The binder covers a surface formed by one helix of the target, where hydrophobic side chains lie among glutamates, and a neighbouring lysine-rich stretch. The target is a response regulatory domain-containing protein from unclassified Nitrososphaerota, possibly one domain of it, and the binder is a helical minibinder of 94 residues. All structures and outcomes here are computed predictions, and none has been measured.

Target sequence: MTSVPGSPMNNNGKKRILVVDDDFNITELTQIILETAGYECQTTNSGKECVKLLGDKNDRFDLILLDVAMPGFSGLDVVNTVKEQKLFPLKRIVLFTASSAPFLEDKEIKGIGVLDCFKKPFKKPDLLSAVQRYVTS

Starting binder sequence: MEEKLKKLTKKEKKKIALFAYTLLELLLKIREARKNKGKAKEEKELYKEAEEFIKKTKEEYGISEEDIFEFLDETTIEELAKNVKKGRKLKKSQ

The two are predicted to dock like this:
């Protein structure tokens, strides 16, 4: 069982972010924003593919930006699967939710065990500020 | 930045939005070409097209690169994605 490296800086010094959303245009735009800001970024449009990526010991991600409202296999389905199968640290996952989703308030986020919930809709500067906080805490 | 956009007329905001989405589509094409090995010539041509678009927009309309990026920063990612998706559908039907 190879351990995860103790420092992300051993991999070019760049933080690596996985962006998960069923809308290709959102993942493409978010990837451009993050890469321009100096992050490594991978995307997927499938919650099931997300679970596969998070369970692969050869893949590493410092932060996961995970949309909740995905058809067929939601962001909560991803979190539940990852938690049940102990595939990946939940504290590296941030859920993206619509502001009209009342069951995902801050106290419910703590109960789920993820790092945070980031409300949609969002602008580029707000995303970058939040991601900077998440990767440095 | 927000205050610049709030001071513009409705006609000026529409024109900036049109130019911003045009530039955004070019930037997306550049990124797609960059990801595909063997498309380096296409990437270079697209980058030149984007530079010429920015120059022409400033010279002919007085709309700067800063005005365009300010619009992009003040528009939500969801709204940007919606307008890009709409443009891609129109090209597909032609």
């Amino acid at each position: 069982m190879t351990s995860v490296p103790g420092s992300p800086m051993n991999n070019n010094g760049k933080k690596r972010i996985l962006v998960v959303d069923d809308d290709f245009n959102i993942t493409e735009l978010t990837q451009i924003i993050l890469e321009t800001a100096g992050y490594e970024c991978q995307t997927t449009n499938s919650g099931k593919e997300c679970v596969k990526l998070l369970g692969d010991k050869n893949d590493r991600f410092d932060l996961i930006l995970l949309d909740v409202a995905m058809p067929g296999f939601s962001g909560l389905d991803v979190v539940n699967t990852v938690k049940e199968q102990k595939l990946f640290p939940l504290k590296r996952i941030v859920l993206f939710t619509a502001s009209s989703a009342p069951f995902l308030e801050d106290k419910e986020i703590k109960g789920i065990g993820v790092l945070d919930c980031f409300k949609k809709p969002f602008k580029k500067p707000d995303l970058l500020s939040a991601v900077q906080r998440y990767v440095t805490s | 930045m927000e205050e610049k956009l709030k001071k513009l007329t409705k006609k000026e905001k529409k024109k900036i939005a049109l130019f911003a989405y045009t530039l955004l589509e070019l930037l997306l094409k550049i990124r797609e070409a960059r990801k595909n090995k063997g498309k380096a010539k296409e990437e270079k041509e697209l980058y030149k097209e984007a530079e010429e678009f920015i120059k022409k927009t400033k010279e002919e309309y007085g709309i700067s690169e800063e005005d365009i990026f300010e619009f992009l920063d003040e528009t939500t990612i969801e709204e940007l994605a919606k307008n890009v998706k709409k443009g891609r559908k129109l090209k597909k039907s032609q």

Each trial edits the template, meaning the best binder so far, and edits carry forward only when a variant replaces it.

Trial 1 makes the edit D73Y, at an aspartate that forms a salt bridge with target K124 and rests against P125. Introduce it and the result is a large decline in predicted binding. The variant cannot be placed reliably on the target, which suggests that a bulky, neutral ring is no substitute for the charge pair.

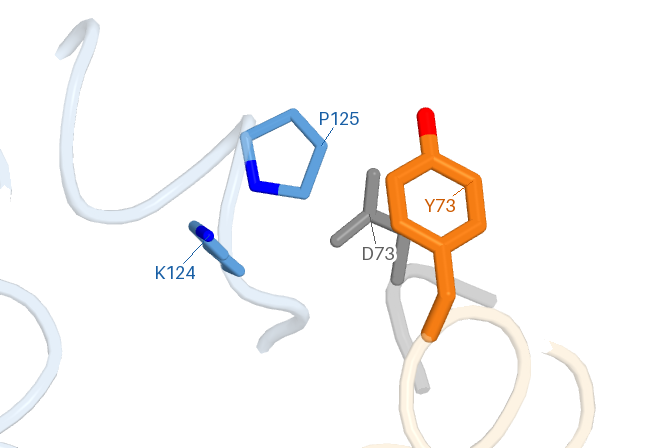
D73Y beside target K124 and P125, with the old side chain gray, the new one orange and target residues blue. In every panel, a dashed line is a polar contact in that particular model; the description keeps to bonds found in a majority of the models.

Trial 2 combines K35E, D73L and L80I. Binder D73 pairs with target K124, while K35 and L80 graze target Q31 and L29, respectively. Scoring these edits suggests much poorer binding. No dependable bound arrangement emerges. Losing the aspartate again is a plausible cause, though the other edits may contribute.

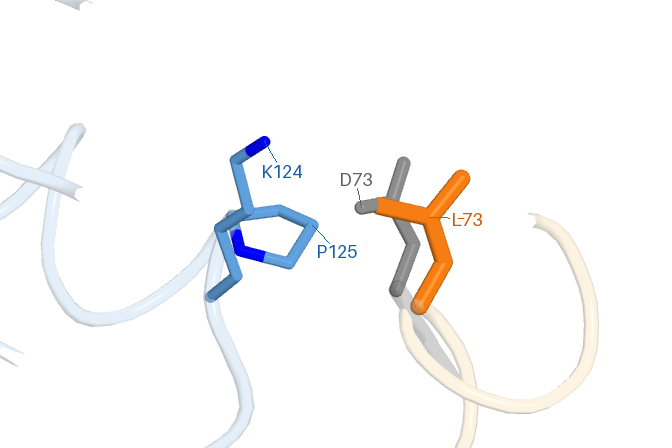
D73L beside target K124 and P125.

Trial 3 tests T76I, at a loop threonine lying against target P121 and F122. Versus the template, this variant is predicted to be a far weaker binder. Its position on the target is uncertain. Both side chains are beta-branched, so threonine's smaller size or its hydroxyl may be what the loop needs.

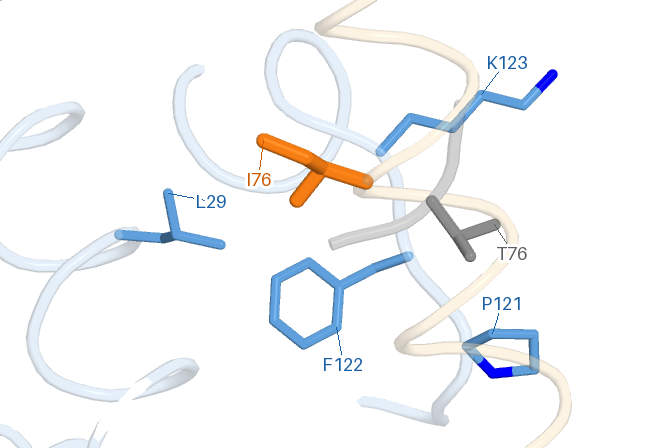
T76I laid onto the template's pose, with target L29, P121, F122 and K123.

Trial 4 makes Y21L in binder helix 2, where the tyrosine has no lasting target contact. Introduce this edit and predicted binding improves. The leucine brushes target I32, and nearby contacts shift: binder L24 moves from target L29 to I32, binder L28 moves from target E28 to E35, and binder E25 approaches the like-charged target E28. The smaller side chain may let helix 2 settle differently against the target helix. Y21L enters the template.

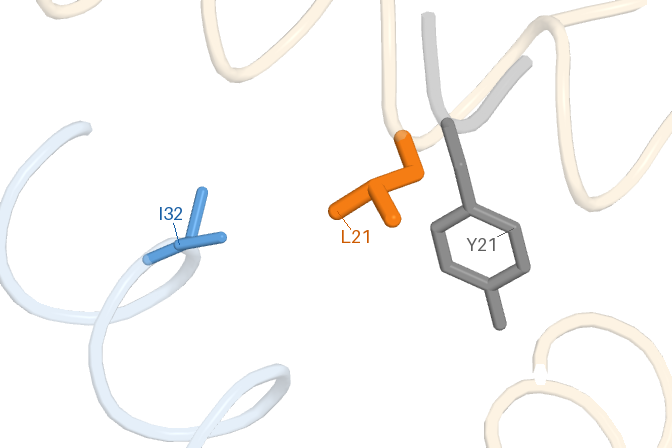
Y21L near target I32, with the old binder laid onto the new pose.

Trial 5 tests E78Q, at a helix 5 glutamate touching target I26 and P121. Scoring it suggests much poorer binding, and no reliable complex is found. Glutamine is nearly the same size, so the negative charge probably matters beside the target's lysine-rich stretch.

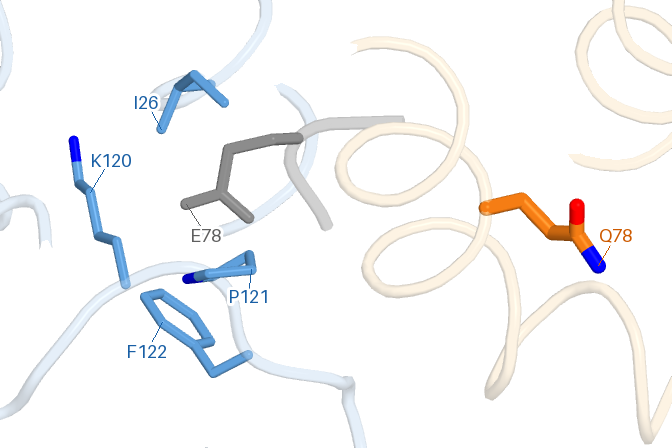
E78Q laid onto the template's pose, with target I26, K120, P121 and F122.

Trial 6 combines E25A, L28K and E59K. Binder E25 lies against target I32 and near E28, binder L28 touches target E35, and E59 is off the interface. Versus the template, the variant is expected to be the stronger binder. K28 forms a salt bridge with target E35, A25 skims target I32, and binder L24 and R31 reach target T36, the former with a backbone hydrogen bond. A small, neutral residue at 25 may relieve repulsion, but no edit is isolated. All three carry forward.

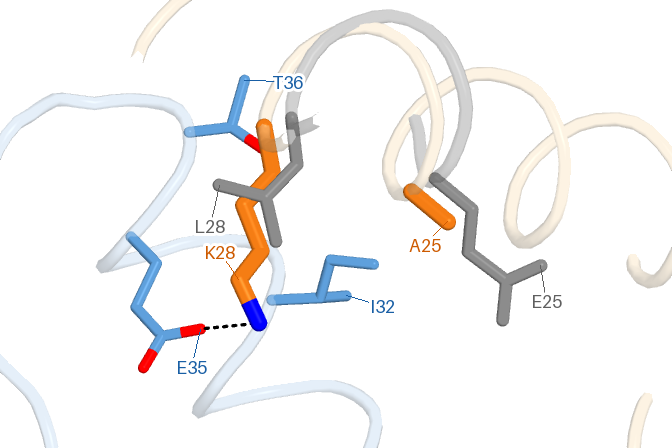
L28K and E25A with target I32, E35 and T36.

Trial 7 makes R88K, at an arginine paired with target E28. Introduce it and what follows is a steep decline in modelled binding. The lysine finds no stable partner, and binder K85 loses target N25. Since the charge is unchanged, arginine's longer reach or its guanidinium group likely sustains the salt bridge.

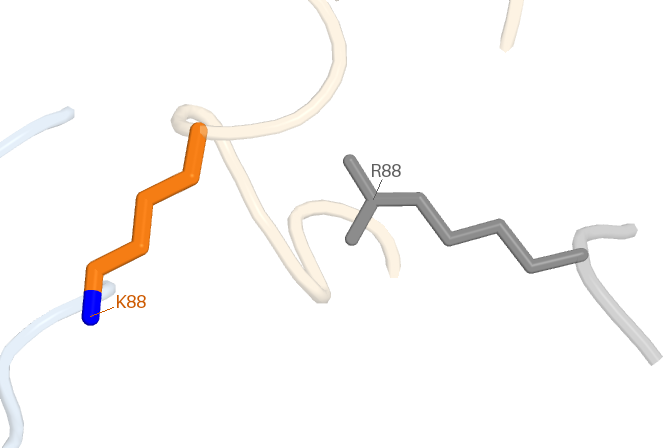
R88K, with the old binder laid onto the new pose and no target residue near enough to draw.

Trial 8 combines A25E, T75V and E78D. Binder A25 and T75 lightly touch target I32 and K123, respectively, and E78 rests on target I26 and K120. Scoring the set suggests far poorer binding. E25 again sits near target E28, the shorter D78 only grazes its neighbours, and binder L24 loses target T36. Renewed repulsion and reduced reach could both contribute.

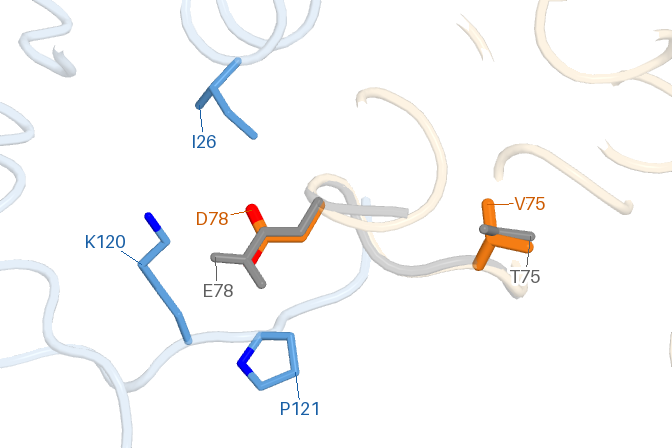
E78D and T75V with target I26, K120 and P121.

Trial 9 combines A25K, K28A and A81L. Binder A25 skims target I32, K28 pairs with target E35, and A81 sits against target N25 and I26. Versus the template, the variant is predicted to be much the weaker binder. K25 gains a salt bridge with target E28 and L81 adds target L29, yet the pairing with target E35 goes, and binder L21 and L24 lose target I32 and T36, respectively. Larger residues at 25 or 81 may prop the helices apart.

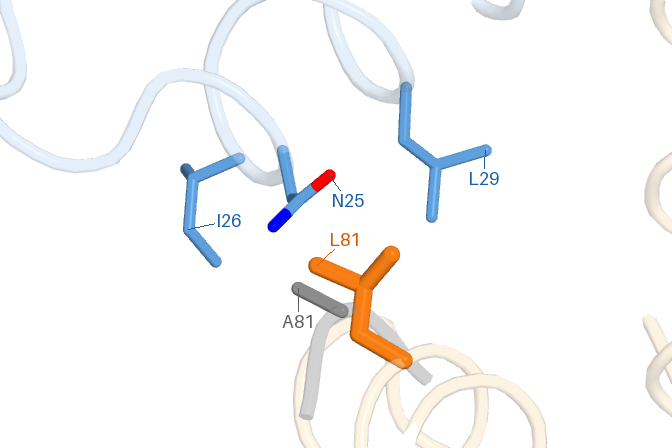
A81L with target N25, I26 and L29.

Trial 10 combines L21F, L27G and K85S. Binder L21 lies against target I32, L27 grazes target T36, and K85 touches target N25. Introduce these edits and predicted binding falls sharply. F21 meets target E28 and L29 instead, G27 and S85 make little or no contact, and binder L24 loses target T36, although R31 gains a hydrogen bond to it. The ring may displace helix 2, or glycine may destabilize it.

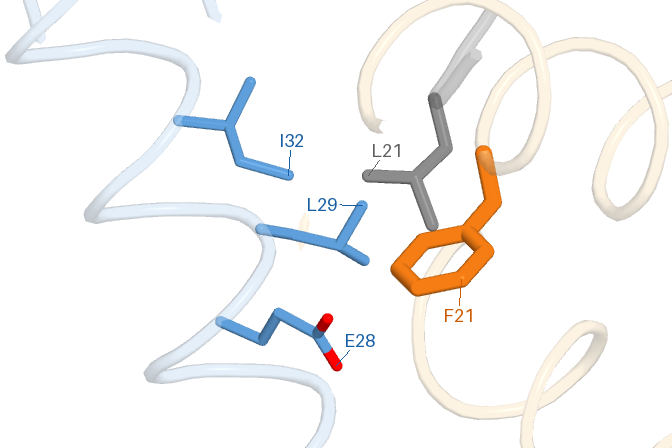
L21F with target E28, L29 and I32.

Trial 11 combines E74D, E78L and R88Y. Binder E74 and R88 form salt bridges with target K123 and E28, respectively, and E78 touches target I26 and K120. Scoring the combination suggests much poorer binding, with no trustworthy placement. Shortening one charged side chain and neutralizing two others probably erodes the charge complementarity.

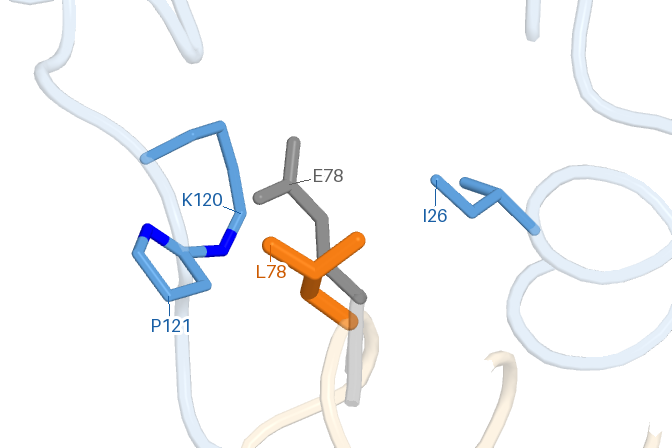
E78L with target I26, K120 and P121.

Trial 12 applies E78Q to the current template, where the glutamate lies against target I26 and K120. Versus the template, this variant is expected to bind far more weakly. The complex is again uncertain, strengthening the inference that position 78 needs its charge.

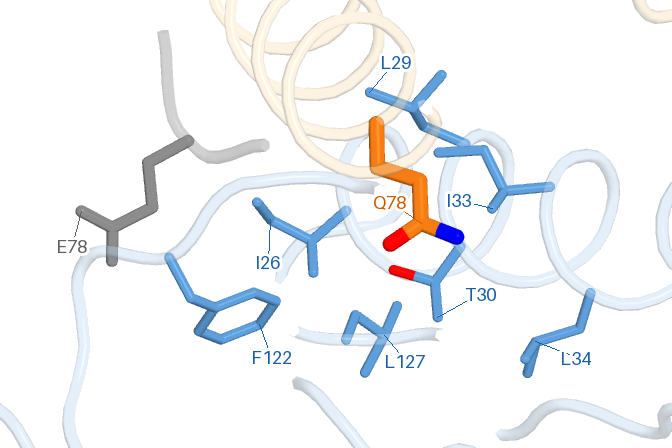
E78Q laid onto the template's pose, with target residues including I26, L29, I33 and F122.

Trial 13 makes T57V in helix 3, at a threonine with no persistent target contact. Introduce it and the result is a large drop in computed binding. The valine also stays off the target, yet binder L21 loses target I32 and L24 loses target T36. Contacts at the edited site do not explain this.

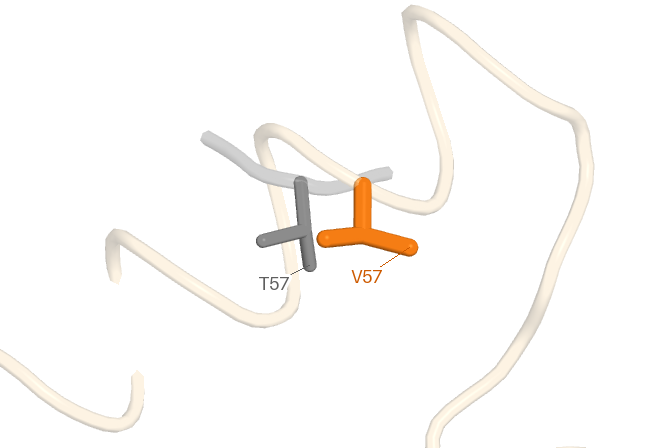
T57V, with no target residue near enough to draw.

Trial 14 combines L24S, K28Q and I77A. Binder L24 touches target I32 and T36, and K28 pairs with target E35. Binder I77 nestles among target L29, I33, F122, K123, K124 and L127, its backbone hydrogen-bonded to that of F122. Scoring these edits suggests far poorer binding, and no clear binding mode remains. Lost hydrophobic bulk at 77 and 24 is a likely cause, though the effects cannot be separated.

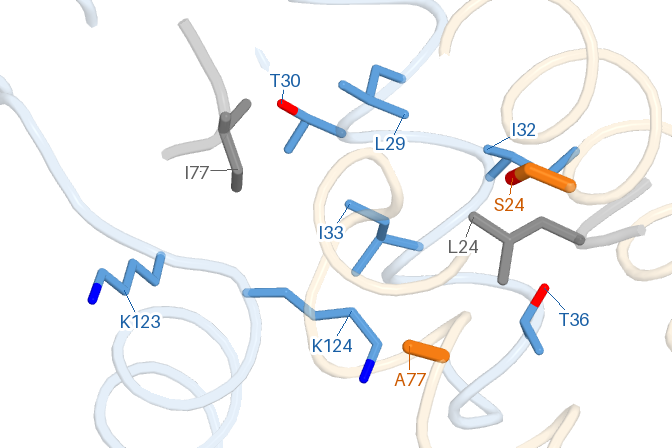
I77A and L24S laid onto the template's pose, with target residues including L29, I32, I33 and T36.

Trial 15 combines K28A, R34K and L80V. Binder K28 pairs with target E35, R34 has no regular partner, and L80 rests on target L29. Versus the template, the variant is predicted to be the stronger binder. A28 fits against target E35 and T36, and V80 keeps target L29. Binder L21 gains target L29, A25 closes on target I32, and E32 forms a salt bridge with target K14. Smaller side chains may allow a closer fit, although K28A also appears in trial 9 and cannot take the credit alone. All three edits join the template.

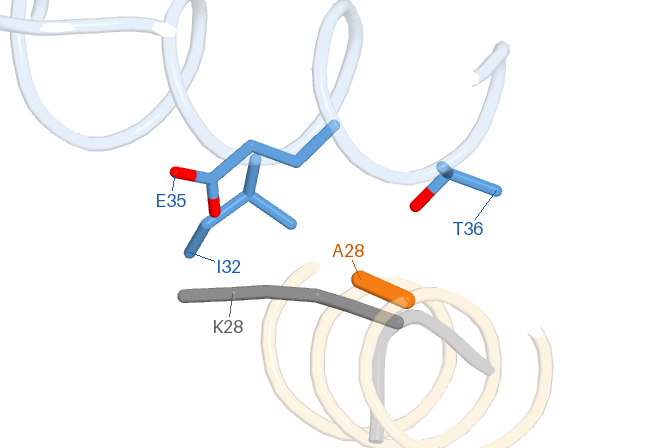
K28A with target I32, E35 and T36.

Trial 16 combines E78Q, V80L and R88K. Binder E78 now forms a salt bridge with target K120, V80 touches target L29, and R88 pairs with target E28. Introduce these edits and expected binding declines greatly. The variant has no well-defined place on the target, consistent with the earlier costs of E78Q and R88K individually.

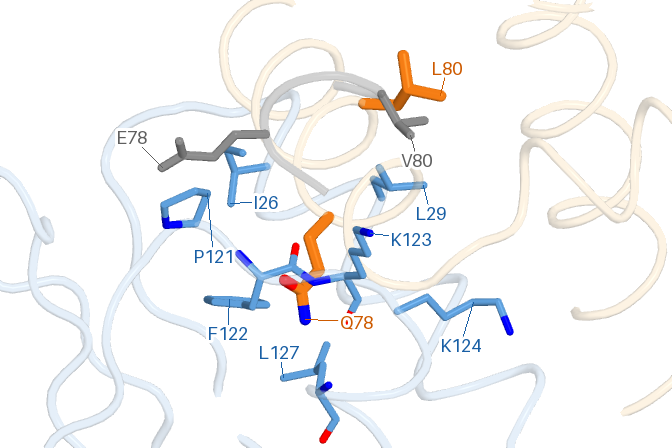
E78Q and V80L laid onto the template's pose, with target residues including I26, L29, P121 and F122.

Trial 17 combines L24F, R31K and K85R. Binder L24 touches target I32 and T36, R31 hydrogen-bonds to the backbone of target T36 and lies over A37 and G38, and binder K85 meets target N25. Scoring the set suggests roughly unchanged binding. F24 keeps target T36 and trades I32 for K124, K31 retains only target G38, and R85 adds a salt bridge with target D23. Gains and losses may cancel, and the template stays as it is.

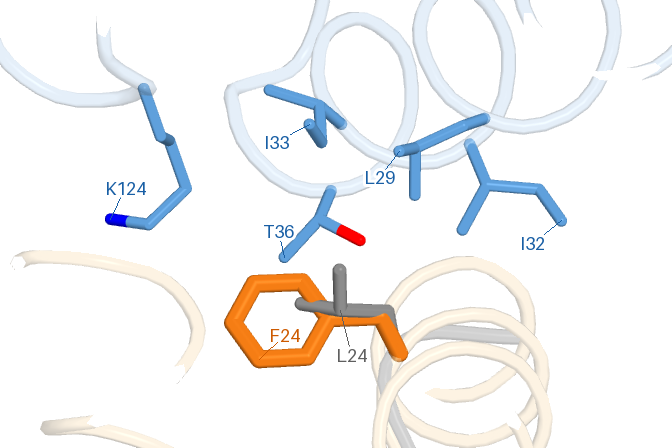
L24F with target L29, I32, I33, T36 and K124.

The best design overall is the variant from trial 15, which is predicted to bind far better than the start. Its net edits are Y21L, E25A, L28A, R34K, E59K and L80V.

Final binder sequence: MEEKLKKLTKKEKKKIALFALTLLALLAKIREAKKNKGKAKEEKELYKEAEEFIKKTKKEYGISEEDIFEFLDETTIEEVAKNVKKGRKLKKSQ

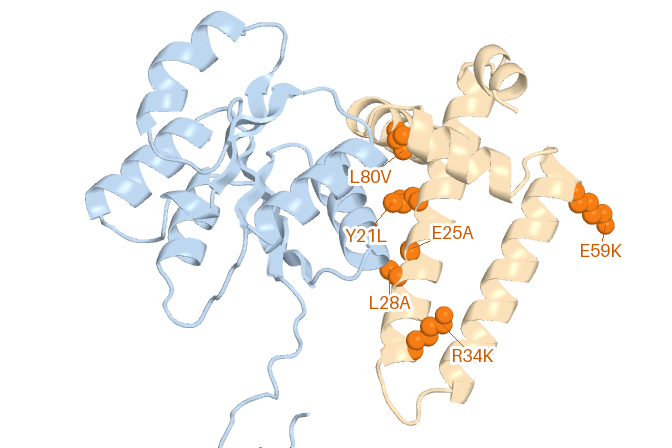
The final complex, with the target pale blue, the binder pale orange and side chains that differ from the start as orange spheres.

The predictions favor a hydrophobic centre bordered by matched charges. At the centre, binder I77 fills the space around target L29, I33, F122 and L127, supported by threonine at 76 and compact residues at 80 and 81. Along binder helix 2, leucines at 21 and 24 and alanines at 25 and 28 cover the target helix around I32 and T36, with phenylalanine at 24 tolerated in one combination. At the border, binder D73, E74 and E78 meet target K124, K123 and K120, respectively, while binder R88 reaches target E28 and binder E32 meets target K14.

The predictions disfavor neutralizing binder position 73 or 78, lysine at 88, isoleucine at 76 and, for unclear reasons, valine at 57. They also prefer leucine to an aromatic ring at 21. Less certainly, because these edits come in groups, they argue against shrinking 24 or 77, enlarging 81, or placing a long charged side chain at 25.